Q: What is the starting design, and how does it sit on its target?

The target is a T9SS type A sorting domain-containing protein from a Flavobacteriales bacterium: MKRTLPHLLRSVSLLSLLAISAPAFSGSGECKTTANMNVQCSRASALLQIHVGNCKKIGKVVMQITDTQGRVLYREEGKAMTGELVRRLDKGVFPRGTHTLTVVAKDFAITQRFTIE

The starting binder is an antibody Fv: VH: EVQLQESGPSLVKPSQTLSLTCSVTGDSIEYYISSWIRKFPGNKLEYMGYILYGGYTRYHPSLKSRISITRDTSKNQHYLQLSSVTTEDTATYYCANGDDFYWGEGTLVTVSA VL: DIVLTQSPATLSVTPGDSVSLSCRASQSVLDVLHWYQQKSHESPRLLIKYASELQSGIPSRFSGSGSGTDFTLSINSVETEDFGMYFCQQLNIFPYTFGGGTKLEIK

Predicted complex (target, then binder):
């Protein structure tokens, strides 16, 4: 039996209020750094937390998670009107093992590993 | 197991468009990131770009104006088009899937008058 | 672009020797670095993913280590089928880049 894509798991928790407490990107400075990403996957939390920072507005963004075989398990499209994007996902929808998170926007693409215990 | 095979012309004239096909078996390409990589004479590898599930693409900045990566999930194929080729585009072209975990056999493309 | 520098360019050894191949990145790529083997007229073969994770089906004489900017591929007791080219690839920040390769050849 095949787990079919394009199933999008839309575990939507709108506790996003605490995640966007400081949406202030100034256009006055020169932006010379590449985007960064922090992925927190603690055994103590039921949540996978993804934080992307960029000195410019992120805009339209695509996020994908692949498993150890390179298959896409999750994808999401969104829009960030600041230079900060925070997403929290239910860890329980992902199998144990190593996963690859890819985040793509107009001005950057970042890929990072995380592991579900 | 995912298996990939490149196909297309082995000789292309300058200024023409190079078109290659990657045929995939063993799983549906809709579950994978699909990419193209080329190897120049002298063993230098260049990551040309990829197409994500949902059709979003990312291209190497040096190729951005000349490259197109597309796919057809009903045929389980993805494609490379590289326009306005020069002799500097002579290389072995590989297709890959799944965060570059699975590679095709490669196809040599020579650009000469 | 992130430059990956592999050394040595060529490594001549006798079967049974143990060797280490170096890959250094011009800036941190975290652990998002893969190692490939490529023999003449063949496609690249994934050996190690994420700096240290051995790919399924790859002999345990291969191992990887490192993070950030300095990475090592180790082969314990080289066998005759191990001769060929070895490449590192970073997939942390696009554009993704490859090292120049190390040729492992018989002495």

A: All structures and binding effects here are computed, not measured. Numbering runs sequentially along each chain; H: and L: mark the binder's heavy and light chains, and unprefixed residues are the target's.

The Fv lies across the target's strands and neighbouring loops. H:Asp27, H:Tyr31, H:Tyr32 and H:Tyr102 meet the stretch from Gln69 to Val72, while CDR-H2 reaches from Glu77 to Ala109. CDR-L3 pairs backbone to backbone with Ala109 and Thr111, and L:Asp31 and L:Glu53 form salt bridges with Arg113.

Q: What does H:Y31W do in the first round?

A: H:Tyr31, in CDR-H1, rests against Arg71 and shares a backbone hydrogen bond with Val72. The mutant is predicted to bind far worse, and the starting design remains the current lead. No reliable pose emerges. The bulkier indole may not fit beside Arg71 while that backbone bond holds.

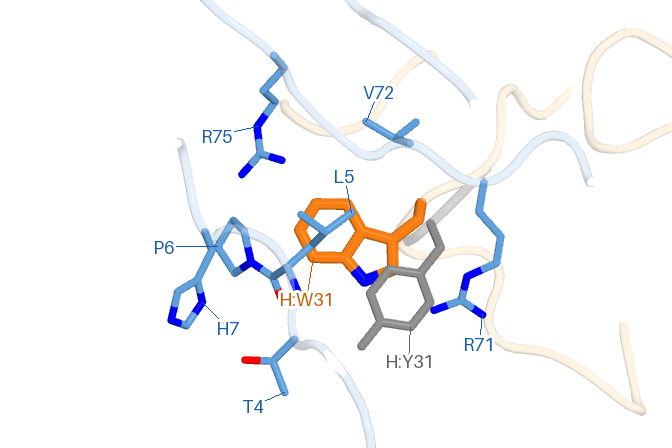
H:Y31W overlaid on the earlier pose near Arg71, Val72 and Arg75, with the old side chain gray, the new one orange and target residues blue. Each close-up shows one of several predicted models, with close polar atoms joined by dashes; the text counts only contacts that most of the models share.

Q: What about H:G54K, H:D99R and L:I93L together?

A: H:Gly54 in CDR-H2 has no lasting contact, H:Asp99 in CDR-H3 hydrogen-bonds to Thr66, and L:Ile93 in CDR-L3 grazes Ala109. Predicted binding is far worse, so the trio is dropped. The complex has no dependable pose, and this round alone cannot assign the blame.

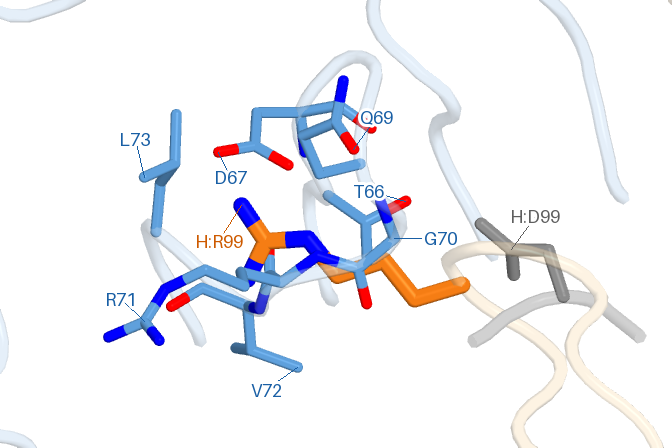
H:D99R overlaid on the earlier pose near Thr66, Asp67 and Gly70.

Q: And H:I33P?

A: H:Ile33, in CDR-H1, only brushes Gln64 and Thr102. With proline the design is predicted to bind far worse and is set aside. Its placement becomes uncertain. Such light contacts hardly explain that, but proline removes a backbone NH and restricts the chain, which could distort the loop.

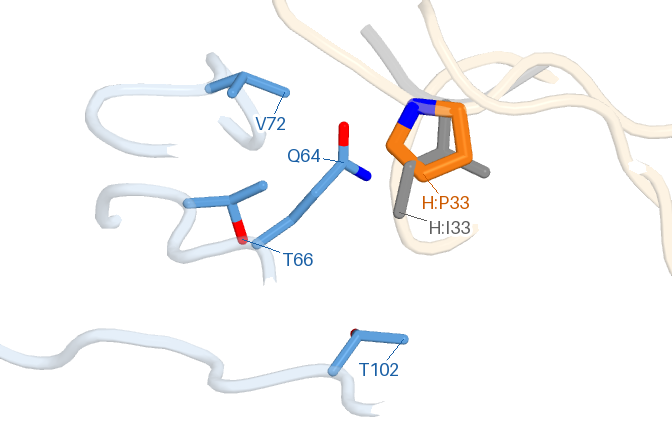
H:I33P overlaid on the earlier pose near Gln64, Thr66 and Thr102.

Q: How does H:G54K fare alone?

A: The glycine has no side chain and no stable contact. This mutant is predicted to bind better and becomes the current lead. H:Lys54 forms a salt bridge with Glu77. Next door, H:Tyr53 gains packing on Val62 and Gln64 and a hydrogen bond to the Glu76 backbone, though H:Tyr56 loses its bond to Lys60. A positive charge beside an acidic residue plausibly helps, as may the repacking.

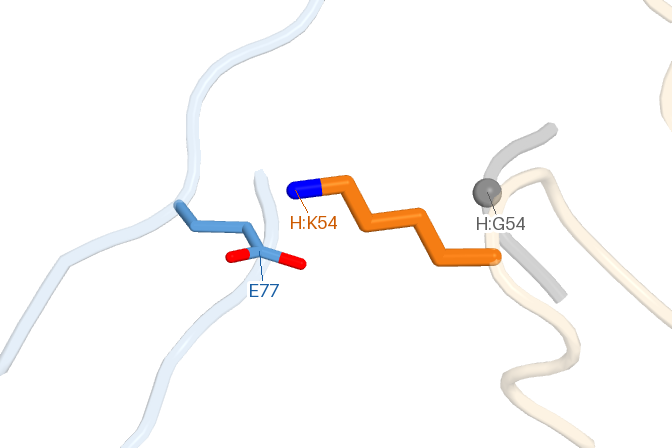
H:G54K beside Glu77.

Q: What happens with L:I93L alone?

A: In the current lead, L:Ile93 lies against Thr34. Leucine is predicted to bind far worse and is not kept. No trustworthy pose is found. The swap only moves a branch in the side chain, so local shape may matter in this setting, but the contacts do not explain so large an effect.

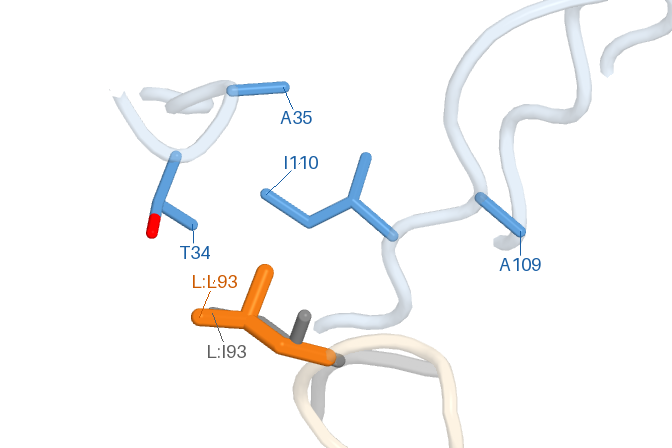
L:I93L near Thr34, Ala109 and Ile110.

Q: And H:D99R by itself?

A: H:Asp99 still hydrogen-bonds to Thr66. The prediction is for far worse binding, and the aspartate stays. The mutant finds no convincing pose. Arginine reverses the charge and is much longer, probably too long for a site that a short hydrogen-bond acceptor serves.

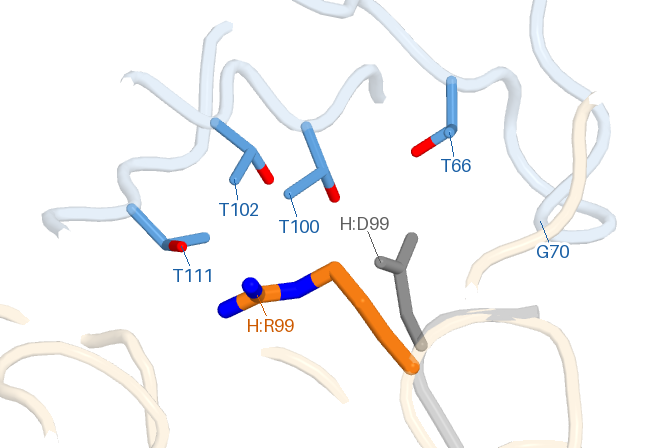
H:D99R overlaid on the earlier pose near Thr66, Thr100, Thr102 and Thr111.

Q: What does H:D100Q do?

A: H:Asp100, also in CDR-H3, has no persistent contact with the target. The mutant is predicted to bind far worse and is discarded. Its pose is unresolved, and no lost target contact accounts for that. The aspartate may support the shape of this short loop.

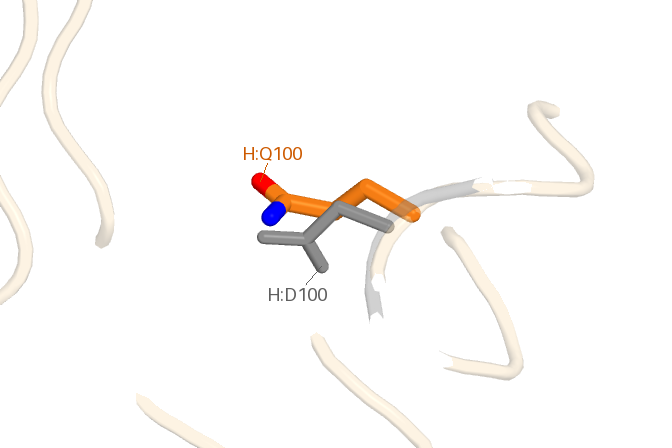
H:D100Q overlaid on the earlier pose, with no target residue near enough to draw.

Q: What about combining H:L52F, H:D99R and L:N92R?

A: H:Leu52 in CDR-H2 packs against Gln64, H:Asp99 bonds to Thr66, and L:Asn92 in CDR-L3 hydrogen-bonds to the Thr111 backbone. Together the mutations are predicted to bind far worse, and none is kept. Again no pose is reliable. H:D99R does this much alone, so little can be inferred about the other two.

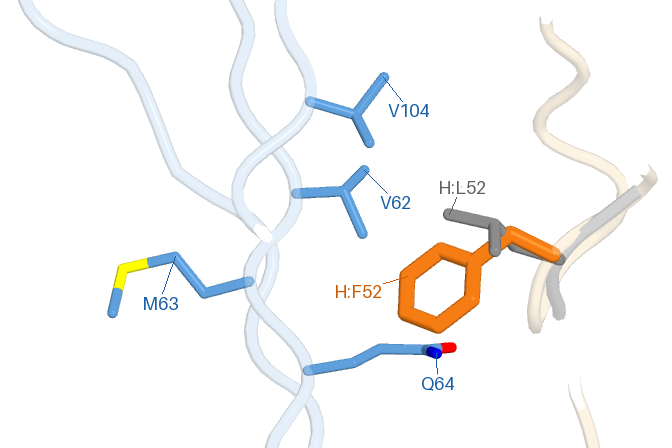
H:L52F overlaid on the earlier pose near Val62, Gln64 and Val104.

Q: And L:L30Q, L:N92R and L:I93L together?

A: L:Leu30 in CDR-L1 leans on Gln112, L:Asn92 bonds to the Thr111 backbone, and L:Ile93 touches Thr34. This design is predicted to bind better, and all three mutations enter the current lead.

L:Gln30 still meets Gln112. L:Arg92 keeps the Thr111 bonds, adds hydrogen bonds to Asn36 and the Met37 backbone, and lies along Ile110. L:Leu93 touches both Thr34 and Ile110. Nearby, L:Leu91 gains a backbone bond to Thr111, and L:Tyr50 packs on Thr100. Arginine's reach may let it link two target strands, but no mutation can be credited separately. Since L:I93L alone is predicted to bind far worse, its effect evidently depends on its neighbours.

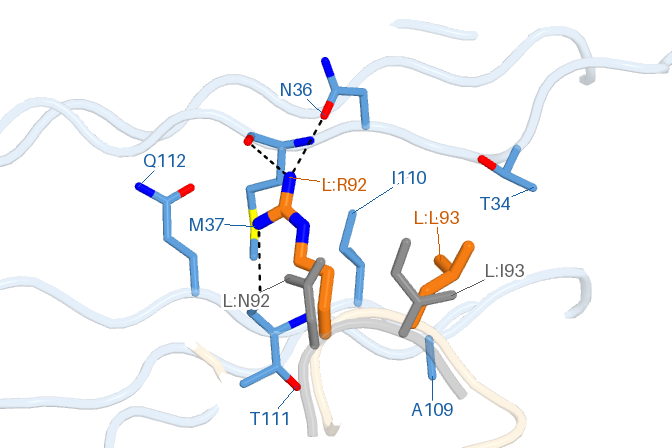
L:N92R and L:I93L near Thr34, Asn36, Met37, Ile110 and Thr111.

Q: What does H:R58L do?

A: H:Arg58, in CDR-H2, lies against Val104, Phe108 and Ala109 and hydrogen-bonds to the Lys106 backbone. Leucine is predicted to bind far better, giving a new current lead. It packs against Asp107, Phe108 and Ala109, while H:Leu52 gains contact with Val104. This patch is largely nonpolar, so removing a long, charged side chain that is costly to bury probably outweighs the lost hydrogen bond.

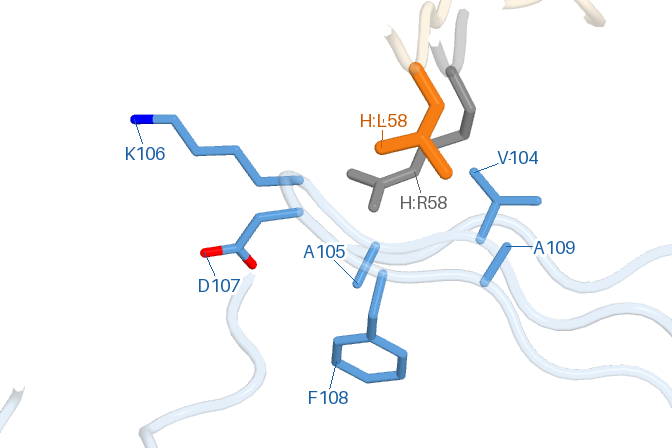
H:R58L beside the target stretch from Val104 to Ala109.

Q: How about H:Y56W?

A: H:Tyr56, in CDR-H2, packs against Val62 and Glu77 and hydrogen-bonds to the latter. Predicted binding is about the same, so tyrosine stays. Tryptophan covers Lys60, Val61 and Val62 but gives up Glu77. The H:Leu52 contact with Val62 and the H:Lys54 packing on Glu77 also go, so gains and losses seem to cancel.

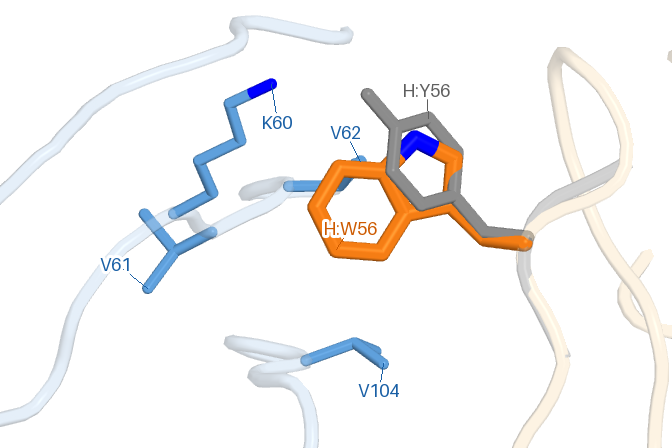
H:Y56W near Lys60, Val61 and Val62, with the old binder overlaid on the new pose.

Q: And L:Q27W?

A: L:Gln27, in CDR-L1, just skims Thr34. The mutant is predicted to bind about as well, and the current lead stands. Tryptophan also only skims Thr34, although H:Tyr56 picks up contacts with Lys60 elsewhere. At this rim, a larger ring apparently finds little to cover.

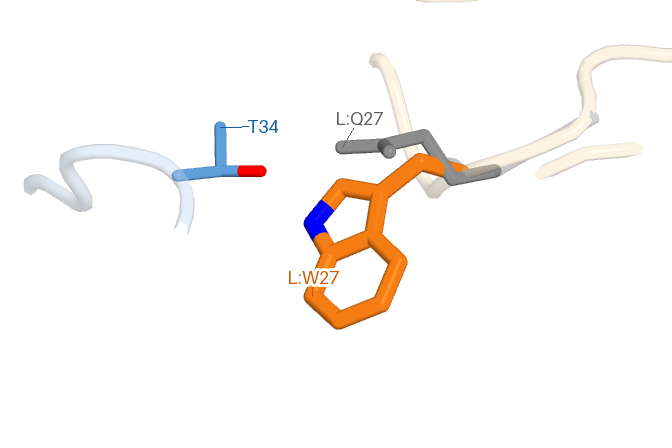
L:Q27W near Thr34.

Q: What happens with L:L91Y?

A: L:Leu91, in CDR-L3, bonds to Thr111 through its backbone. Predicted binding hardly changes, and leucine is retained. Tyrosine keeps the bond and adds packing on Thr111. A main-chain interaction can be made by either residue, which may explain the tolerance.

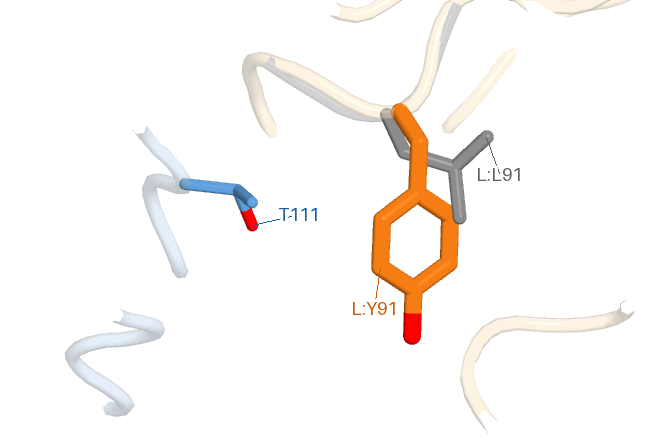
L:L91Y beside Thr111, with the old binder overlaid on the new pose.

Q: What about H:Y32N?

A: H:Tyr32, in CDR-H1, lies over Gly70 and Arg71. Asparagine is predicted to bind far worse and is rejected. It scarcely reaches Gly70. The H:Asp27 salt bridge and H:Tyr31 packing with Arg71 disappear, as does the H:Glu30 backbone bond to Arg75. New contacts, H:Tyr31 with Arg75 and L:Asp31 with Arg113, do not compensate. The broad ring probably holds the whole arrangement around Arg71 together.

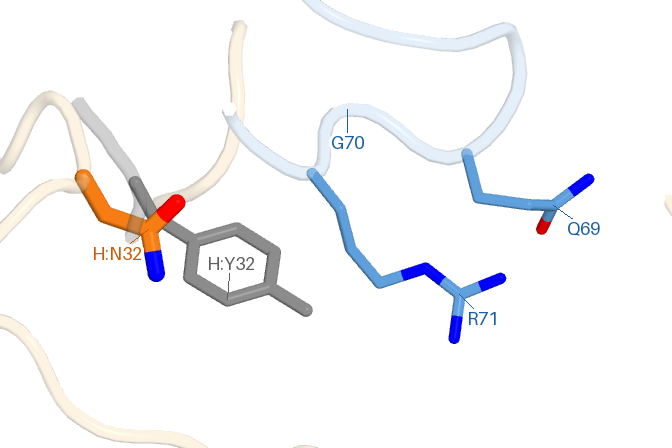
H:Y32N near Gln69, Gly70 and Arg71.

Q: And L:E53Y?

A: L:Glu53, in CDR-L2, forms a salt bridge with Arg113. The mutant is predicted to bind much the same and is not adopted. Tyrosine packs against Arg113 and hydrogen-bonds to it, while L:Asp31 takes up a salt bridge there. The arginine thus stays paired, which likely evens out the exchange.

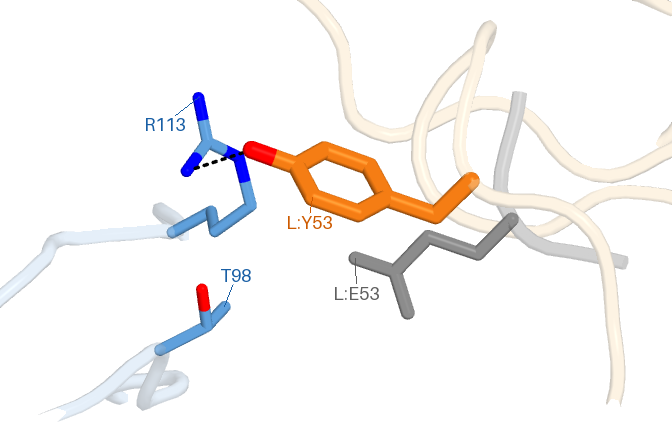
L:E53Y near Thr98 and Arg113.

Q: What do H:L58T, L:F94M and L:Y96S do together?

A: H:Leu58 contacts Asp107, Phe108 and Ala109. In CDR-L3, L:Phe94 packs on Ala109 and pairs with its backbone, and L:Tyr96 lightly touches Thr102, Ala109 and Thr111. Predicted binding is essentially unchanged, so the current lead holds.

H:Thr58 keeps only Ala109, L:Met94 preserves both interactions, and L:Ser96 has no lasting contact. H:Glu30 gains a salt bridge with Arg75, and H:Ile33 and H:Tyr56 add packing, while the H:Lys54 salt bridge and the L:Leu93 contact with Thr34 are lost. The effects cannot be separated, but they fit the idea that shedding arginine at H:58 matters more than having leucine in particular.

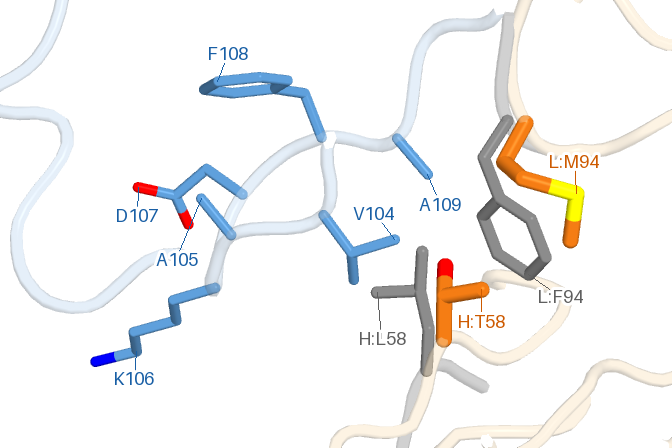
H:L58T and L:F94M beside the target stretch from Val104 to Ala109.

Q: Which design is best overall?

A: The one carrying H:G54K, H:R58L, L:L30Q, L:N92R and L:I93L. It is predicted to bind far better than the start, with a confidently modelled interface.

Its sequence is: VH: EVQLQESGPSLVKPSQTLSLTCSVTGDSIEYYISSWIRKFPGNKLEYMGYILYKGYTLYHPSLKSRISITRDTSKNQHYLQLSSVTTEDTATYYCANGDDFYWGEGTLVTVSA VL: DIVLTQSPATLSVTPGDSVSLSCRASQSVQDVLHWYQQKSHESPRLLIKYASELQSGIPSRFSGSGSGTDFTLSINSVETEDFGMYFCQQLRLFPYTFGGGTKLEIK

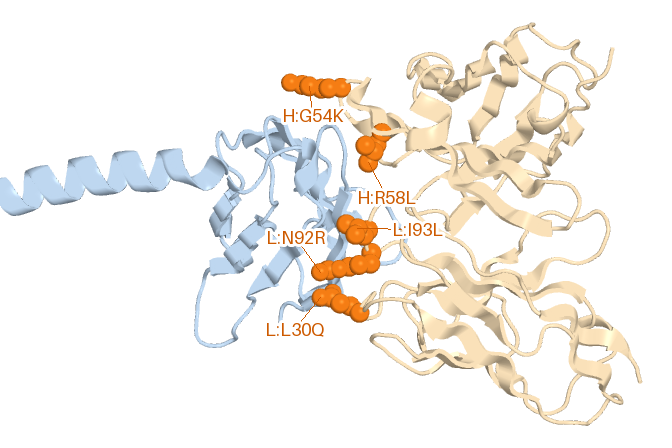
The final complex, with the target pale blue, the binder pale orange and side chains that differ from the start as orange spheres.

Q: What does this target want from a binder?

A: Around Gly70 and Arg71, the predictions favor tyrosines at H:31 and H:32, with H:Asp27 pairing with the arginine. They favor the short acidic H:Asp99 at Thr66, lysine at H:54 near Glu77, and a compact, uncharged side chain at H:58 by Phe108 and Ala109.

In the light chain, they favor keeping the CDR-L3 backbone bonds to Ala109 and Thr111, with L:Gln30, L:Arg92 and L:Leu93 taken as a set. Arg113 accepts either glutamate or tyrosine at L:53. Extra aromatic bulk at H:56, L:27 or L:91 brings no predicted gain.

The predictions argue against tryptophan at H:31, asparagine at H:32, proline at H:33, arginine at H:99 and L:I93L on its own. They also favor keeping H:Asp100, even though it makes no steady contact with the target.